# Shaping an antibody against a DUF5678 domain protein

Our target is a DUF5678 domain-containing protein from an unclassified virus of the class Caudoviricetes. The site combines a helical surface, a short stretch of strand and nearby loops, together with the tail at the end of the sequence.

The target sequence: METIFKKERAYFEKKLPEFLKDHRNQIVAIEDEHVIGFFQSMDEALENLIYEMHKKPGTFIVQKVIPLEEELAVVTRVHF

The starting binder, an antibody Fv: VH: DVQLQESGPGLVKPSQSLSLTCTVTGYDDIGSFPSNWIRQFPGNKLEWMGYIQYPAKTYYNPSLKSRISITRDTSKNQFFLQLNSVTTEDTATYYCAINLNLATYWGQGTLVTVSA VL: DIVLTQSPTIMSVSPGEKVTLTCSASSSISPLYLYWYQQKPGSSPKVWIYSANYLASGVPARFSGSGSGTSYSLTISSMEAEDAASYFCLQSSSTPVTFGGGTKLELK

This is the structural model for those sequences.
Amino acid sequence: METIFKKERAYFEKKLPEFLKDHRNQIVAIEDEHVIGFFQSMDEALENLIYEMHKKPGTFIVQKVIPLEEELAVVTRVHF
Amino acid sequence: DVQLQESGPGLVKPSQSLSLTCTVTGYDDIGSFPSNWIRQFPGNKLEWMGYIQYPAKTYYNPSLKSRISITRDTSKNQFFLQLNSVTTEDTATYYCAINLNLATYWGQGTLVTVSA
Amino acid sequence: DIVLTQSPTIMSVSPGEKVTLTCSASSSISPLYLYWYQQKPGSSPKVWIYSANYLASGVPARFSGSGSGTSYSLTISSMEAEDAASYFCLQSSSTPVTFGGGTKLELK
Repeated sequence: METIFKKERAYFEKKLPEFLKDHRNQIVAIEDEHVIGFFQSMDEALENLIYEMHKKPGTFIVQKVIPLEEELAVVTRVHF
Repeated sequence: DVQLQESGPGLVKPSQSLSLTCTVTGYDDIGSFPSNWIRQFPGNKLEWMGYIQYPAKTYYNPSLKSRISITRDTSKNQFFLQLNSVTTEDTATYYCAINLNLATYWGQGTLVTVSA
Repeated sequence: DIVLTQSPTIMSVSPGEKVTLTCSASSSISPLYLYWYQQKPGSSPKVWIYSANYLASGVPARFSGSGSGTSYSLTISSMEAEDAASYFCLQSSSTPVTFGGGTKLELK
């Protein structure tokens, strides 16, 4: 029914083998079907996405770059 | 559009367990992101109770650690709160909330009264 | 646990006056994880300000947020009747997530 972030998630999964080459354990931010950036931590990602780039929450995903078999990488800090 | 709805008994007796269900519509992968319970006491004070996140990892407020259990059923797009050994001090409005990346969606809340 | 203190519990303000609501943290927190929520009676809390100073969608430009470390504020440049509500700060910089006790903002 609802497809929020399915496009972004599919893009992440498609590109993940390439991301793992140089960005393992980094945070990738994806809007629609393109990479906004790679970051060394969630704090760095949010500082850039929110304060520098003024992105609105809910318009992009952030994912840890790790193999899918290690489960979906969901950052442990919650945003409210 | 993402919507959350709390459901469960509105009246619970002291020493029993409080059990609530949050049903999520408009988003079908609740396991990937934190699913929270928050409560609001009479007098409006808010308390975060905890959340569950893939692969069923839970994080609880230490104030509730021995009494709280949060579980989920991803096939039904639901997550659950159980609070054991309740007292009248657990009377509150209970909210569920999910964090979809950096956006948070709240249910409308359900009042649970703990009374003899 | 990080304690967020909001004072006063109730504030009465005339239309058109400047409003400043404060939130003090018991230890330093990252402004990235400091939020303000607005709540009207009978409704769930709604995010009003993200990451200390970023307005949520639909929030009037008369609202602003500021702060860092242990001291944060929400400002309304000119009080409107629709702004009467309870305002809570909250932090998710460290676990457990904690809320301030709230300030009820009333129209005088």

Every structure and every effect on binding that follows comes from computation, with nothing measured. Numbering runs sequentially along each chain. Antibody residues carry VH or VL, and all others belong to the target.

At the outset, VL CDR-L1 lies against the target helix bearing D43, L46, E47 and Y51. VH CDR-H3 reaches F5, P57, F60 and I61, and both chains close around the tail, R77 to F80. We compare each candidate with the parent, the best design up to that point.

## 1. VH L102H + VL P31V + VL Y33R

We begin with VH L102H + VL P31V + VL Y33R, a combination predicted to impair binding. It yields no reliable bound structure, so we can only consider what it gives up.

In the parent, VH L102 nestles among the target's L46, P57, F60 and H79, a largely greasy patch that may suit histidine poorly. VL Y33 hydrogen-bonds to D43 and rests against L46, R77 and H79, while VL P31 only grazes Y51. The leucine and tyrosine look like the costlier losses, though we cannot separate them.

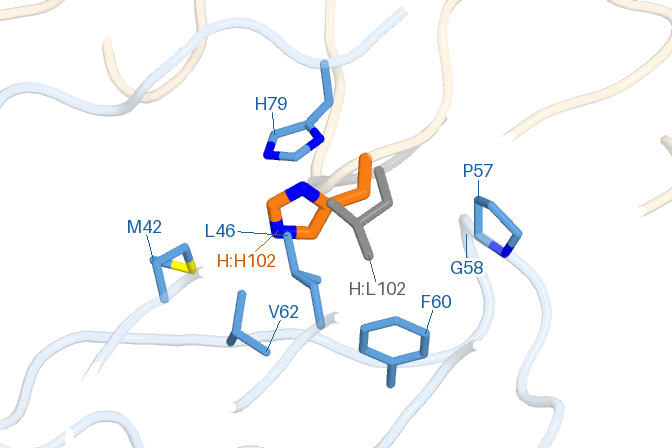
VH L102H beside target L46, P57, F60 and H79, with the old side chain gray, the new one orange and target residues blue. These views use one predicted model apiece and draw its polar contacts as dashes; the discussion ignores those that don't recur across predictions.

## 2. VL S30N + VL S92D

VL S30N + VL S92D is expected to help. In CDR-L3, VL S92 makes a hydrogen bond to the target's V78 backbone. The aspartate instead forms a salt bridge with R77, bonds to it through its own backbone, lies against V78 and F80, and hydrogen-bonds to the F80 backbone.

VL N30 merely brushes D43, so the richer grip on the tail is the likelier source of the gain. Both swaps go into the new parent.

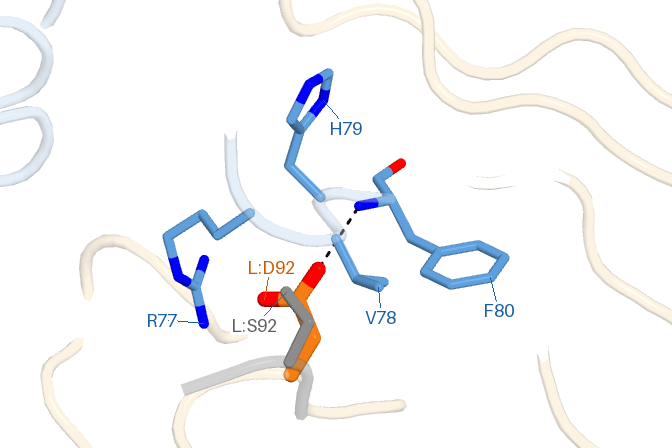
VL S92D with target R77, V78, H79 and F80.

## 3. VH N99D + VL Y33L + VL D92P

Next comes VH N99D + VL Y33L + VL D92P, which is computed to be unfavorable. No dependable arrangement of the complex emerges, and the parent stays.

Each swap removes a hydrogen-bonding group. VH N99 bonds to the target's H79 backbone, and aspartate lacks its amide donor. Leucine at VL 33 has no hydroxyl for D43. Proline at VL 92 has neither a carboxylate nor a backbone NH to offer the tail. Any of these could contribute.

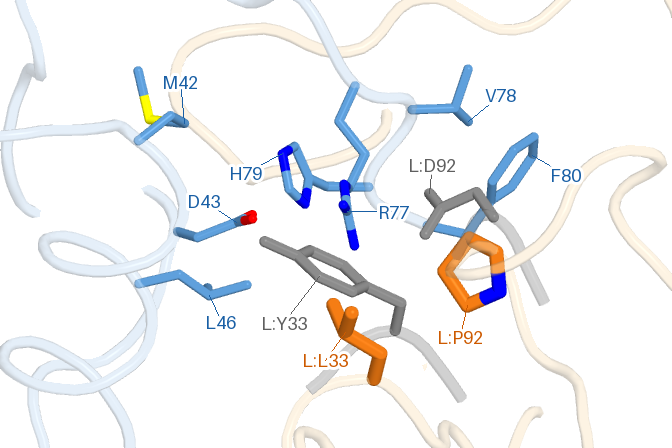
VL D92P + VL Y33L near target D43, L46 and R77 to F80.

## 4. VH N101Q + VL P31R + VL Y54R

The trio VH N101Q + VL P31R + VL Y54R is predicted to improve binding. VH Q101 keeps the asparagine's contacts with target F5 and I61 and adds a hydrogen bond to the V62 backbone. One extra methylene plausibly brings the amide within reach of that strand.

VL R31 settles against Y51, which the proline hardly reaches. In CDR-L2, VL R54 gives up the tyrosine's contact with target H54 but hydrogen-bonds to the backbones of both I50 and Y51. Arginine's donors are a reasonable match for carbonyls at a helix end. The three share the credit, and all carry forward.

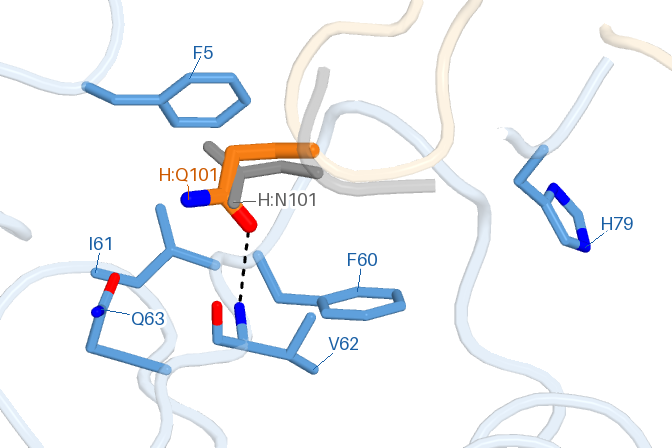
VH N101Q among target F5, I61, V62 and Q63.

## 5. VH Y51F + VL D92E

Now take two conservative swaps, VH Y51F + VL D92E. Together they are expected to hurt. VH F51 still leans on the target's V78, as the tyrosine does.

VL E92 retains the negative charge and bonds to the tail's backbone, yet the salt bridge with R77 disappears. VH L102 also loses its backbone bond to H79. The longer acid may fit this space less well, although the missing VH hydroxyl could matter too. We keep the parent.

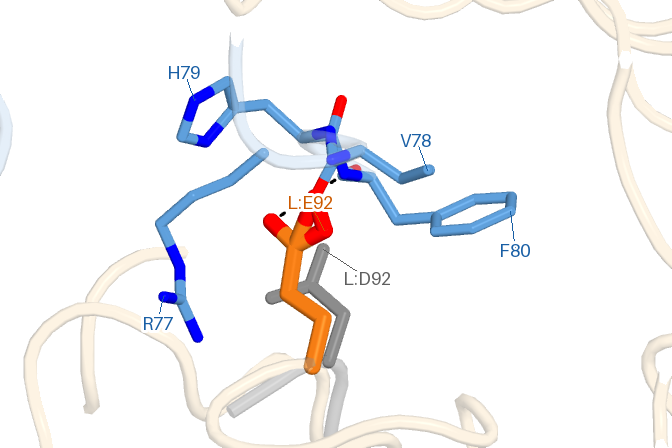
VL D92E alongside target R77 to F80.

## 6. VH D28W + VL Y33R

VH D28W + VL Y33R is predicted to diminish binding sharply. VH W28 touches the target's T3 just as the aspartate does, so little visibly changes there.

VL R33, however, abandons D43, L46 and H79. You might expect arginine to pair with D43, but it is modelled beside R77, positive against positive, and the salt bridge from VL D92 is lost as well. A new bond to the V78 backbone apparently does little to compensate. Neither swap is kept.

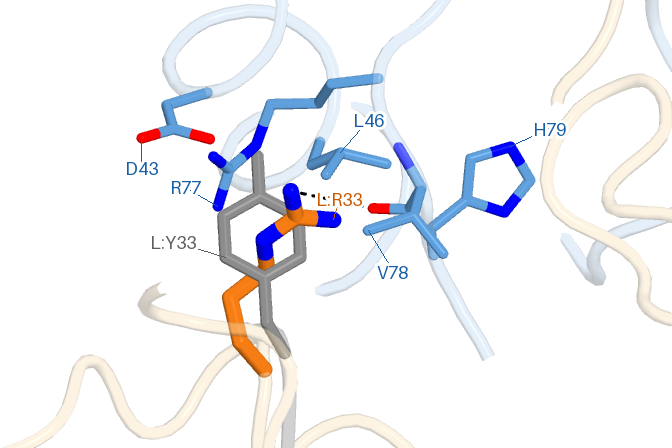
VL Y33R with target D43, L46, R77, V78 and H79.

## 7. VL L32F + VL Y33R + VL D92R

With VL L32F + VL Y33R + VL D92R, the change is computed to be strongly unfavorable. The complex cannot be placed with confidence, and the parent stands.

VL L32 normally fits against target L46, E47 and Y51, where a rigid ring may be awkward. VL Y33 and VL D92 both adjoin R77, so two arginines here would probably crowd positive charge around it. That is an inference from the parent's structure alone.

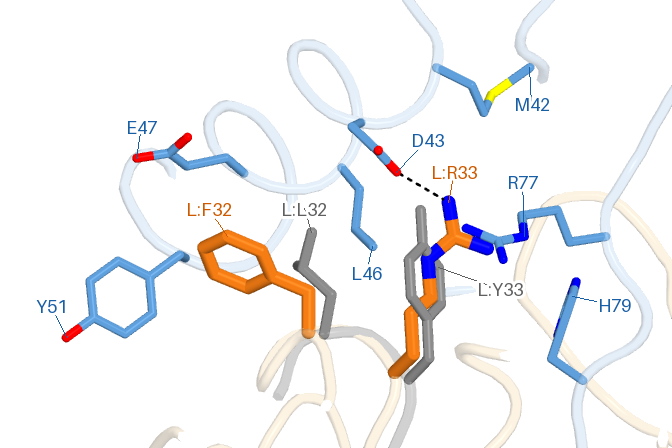
VL Y33R + VL L32F near target D43, L46, E47, Y51 and R77.

## 8. VH P34E + VH P55V + VL Y33K

We turn to VH P34E + VH P55V + VL Y33K, which is expected to hurt considerably. VH E34 trades the proline's contact with target V78 for a salt bridge to R77, and VH V55 picks up L72.

Meanwhile VL K33 only skims D43 and V78, leaving the tyrosine's hydrogen bond and broad contact unreplaced. Notice that a new salt bridge does not guarantee a better prediction. We stay with the parent.

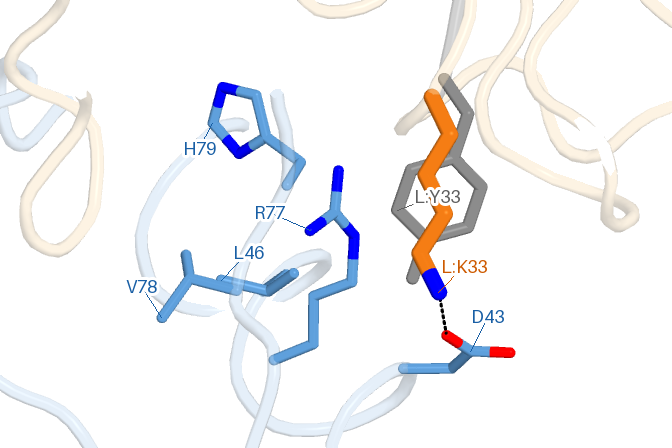
VL Y33K beside target D43, L46, R77, V78 and H79.

## 9. VH Y54F + VL Y33L + VL R54H

For VH Y54F + VL Y33L + VL R54H, the swaps are predicted to impair binding severely. VH F54 holds on to target L72 and adds A73. VL H54 gains a hydrogen bond to the target's H54 but drops the one to the Y51 backbone.

VL L33 retains only H79 among the tyrosine's partners. A smaller hydrocarbon side chain seems unable to span the gap from helix to tail, which may explain much of the decline. Nothing carries forward.

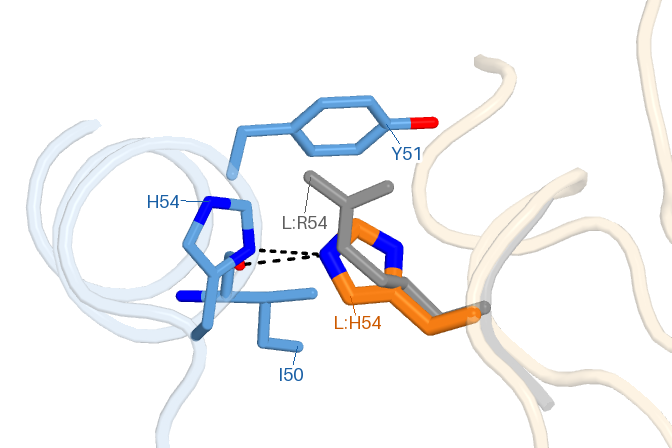
VL R54H with target I50, Y51 and H54.

## 10. VL L32Y + VL Y33W

What about larger aromatics? VL L32Y + VL Y33W is computed to be highly unfavorable. VL Y32 preserves the leucine's contacts and adds a hydrogen bond to target E47. VL W33 still covers L46, R77 and H79, but loses D43 entirely.

Nearby, VL Y35 lets go of H79 and VL S51 of I50. The added bulk may disturb the fit, and aromatic character alone does not appear to replace the tyrosine. The parent is unchanged.

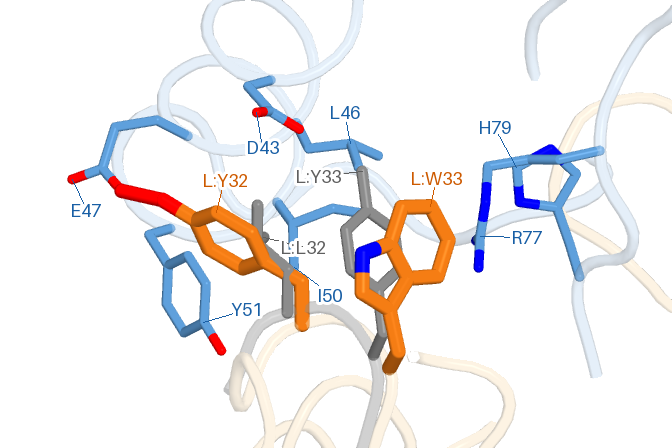
VL L32Y + VL Y33W against target D43, L46, E47, Y51, R77 and H79.

## 11. VH A103I + VL S51T + VL D92Q

VH A103I + VL S51T + VL D92Q is predicted to leave binding about the same. VH I103 makes fuller contact with target P57 and G58 than alanine does, and reaches F5. VL T51 reproduces the serine's interactions with I50 and Y51.

VL Q92 loses the R77 salt bridge and the contacts with F80, but hydrogen-bonds to R77 and V78. Either gains and losses cancel, or the salt bridge matters less than it first seems. With no advantage, these swaps are set aside.

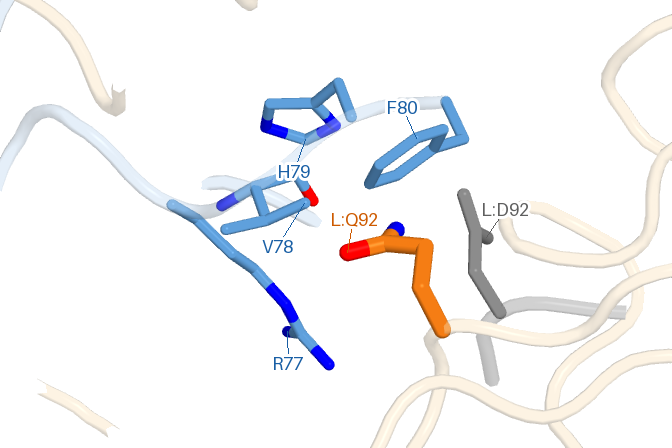
VL D92Q next to target R77 to F80.

## 12. VL Y33Q + VL D92T

Two neutral polar swaps, VL Y33Q + VL D92T, are predicted to diminish binding markedly. VL Q33 hydrogen-bonds to target R77 but leaves D43, L46 and H79. VL T92 stays against V78 and F80 and bonds to the V78 backbone, while losing R77.

Since the previous candidate tolerates a neutral residue at VL 92, suspicion falls mainly on the missing tyrosine. The parent remains.

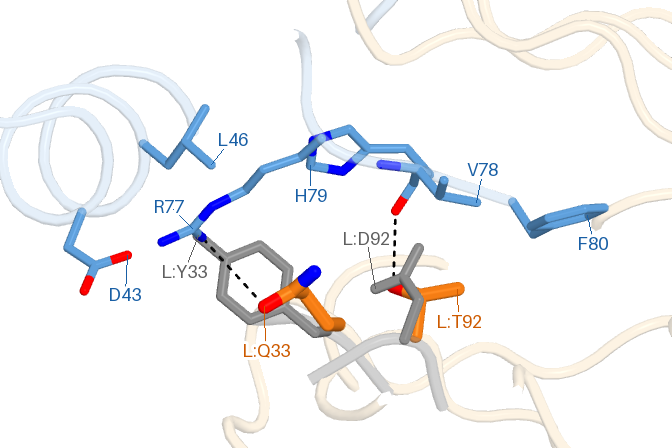
VL D92T + VL Y33Q with target D43, L46 and R77 to F80.

## 13. VH D28S + VH S32Y + VH A103V

Here we have VH D28S + VH S32Y + VH A103V, predicted to boost binding. In CDR-H3, VH V103 sits against target P57, which alanine only grazes, and VH L102 gains contact with that proline too.

In CDR-H1, VH S28 leaves T3 and just brushes K6, while VH Y32 lightly touches E71 and L72. Better nonpolar cover of P57 may contribute, but VH L102 also loses contacts, and the picture does not fully explain the gain. All three swaps join the parent.

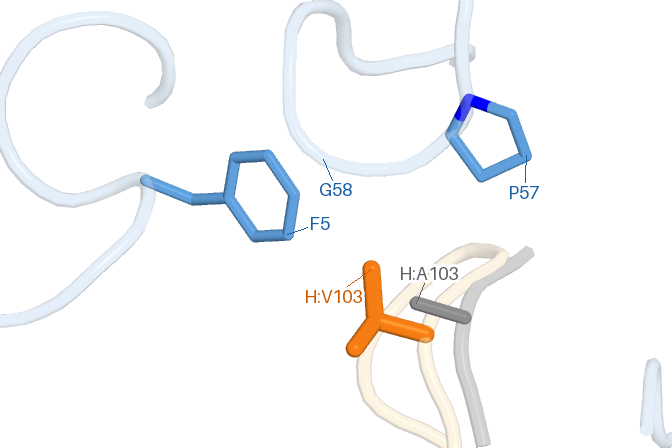
VH A103V near target F5, P57 and G58.

## 14. VH P55N + VL S93Y

The pair VH P55N + VL S93Y is computed to be unfavorable. VH N55 meets target L72 more firmly than the proline does, and VL Y93 makes a backbone hydrogen bond to R77, which the serine scarcely touches.

Elsewhere, VL L32 loses D43 and VL S51 loses its side-on contact with Y51. The local contacts offer no clear reason for the result, and we retain the parent.

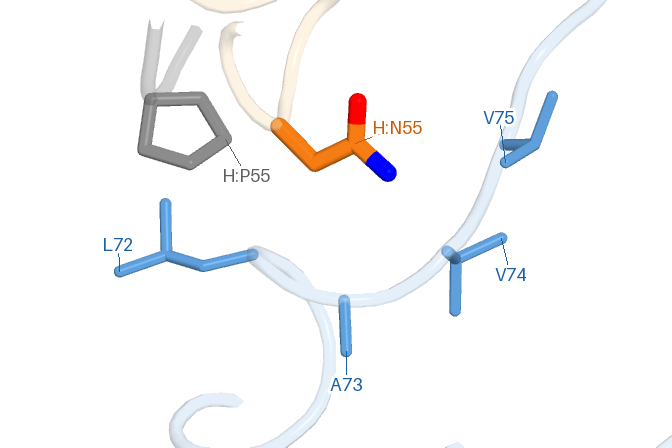
VH P55N beside target L72 to V75.

## 15. VL L32F + VL Y33L

VL L32F + VL Y33L is expected to hurt badly, and no trustworthy bound structure results. In the parent, these CDR-L1 neighbors together cover target D43, L46, E47, Y51, R77 and H79. Moving the ring one position earlier and dropping its hydroxyl removes the group that bonds to D43 and probably spoils the fit. Neither swap is adopted.

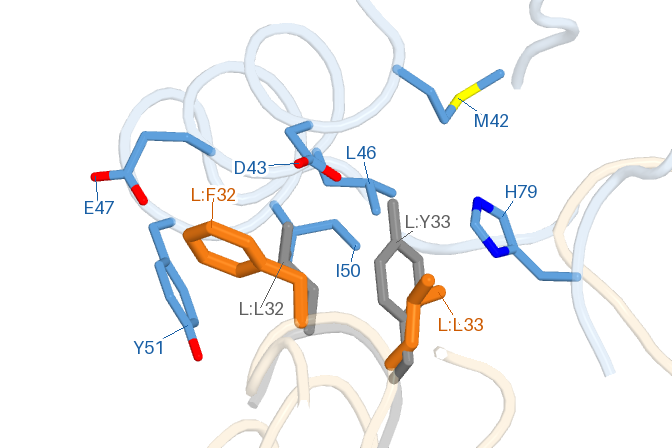
VL L32F + VL Y33L near target D43, L46, E47, Y51 and H79.

## What this target wants

The best design is candidate 13, predicted to bind far better than the start, with a confidently modelled interface. It carries VH D28S + S32Y + N101Q + A103V and VL S30N + P31R + Y54R + S92D.

Its sequence: VH: DVQLQESGPGLVKPSQSLSLTCTVTGYSDIGYFPSNWIRQFPGNKLEWMGYIQYPAKTYYNPSLKSRISITRDTSKNQFFLQLNSVTTEDTATYYCAINLQLVTYWGQGTLVTVSA VL: DIVLTQSPTIMSVSPGEKVTLTCSASSSINRLYLYWYQQKPGSSPKVWIYSANRLASGVPARFSGSGSGTSYSLTISSMEAEDAASYFCLQDSSTPVTFGGGTKLELK

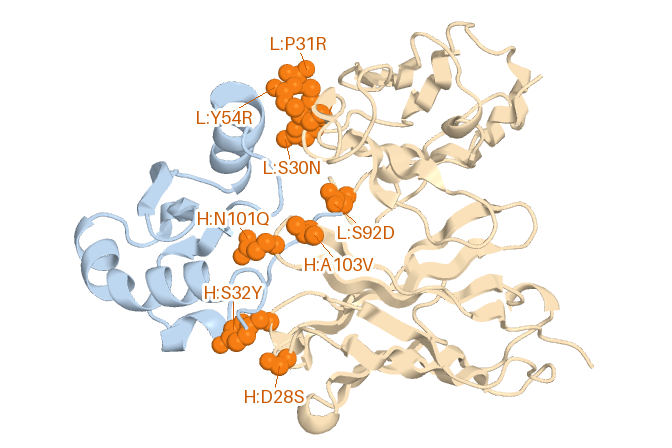
The final complex, with the target pale blue, the binder pale orange and side chains that differ from the start as orange spheres.

The predictions most consistently favor tyrosine at VL 33, its ring bridging the target's helix and tail and its hydroxyl meeting D43. Every candidate that replaces it fares worse, although each includes other swaps. Beside it, leucine at VL 32 is the best-supported choice.

For the tail, the modelled designs enclose target F80 in nonpolar and aromatic side chains, including VH W106, VL Y35, VL L90 and VL V97. They favor aspartate at VL 92, perhaps as much for fit and hydrogen bonding as for charge, since the final model no longer shows its salt bridge.

Around the edges, the favored design uses glutamine at VH 101 to reach the V62 backbone, leucine and valine at VH 102 and 103 to cover P57, and arginines at VL 31 and 54 to engage Y51. The predictions argue against bringing positive charge close to R77, enlarging VL 32 and 33 together, or trading that central tyrosine for new contacts elsewhere.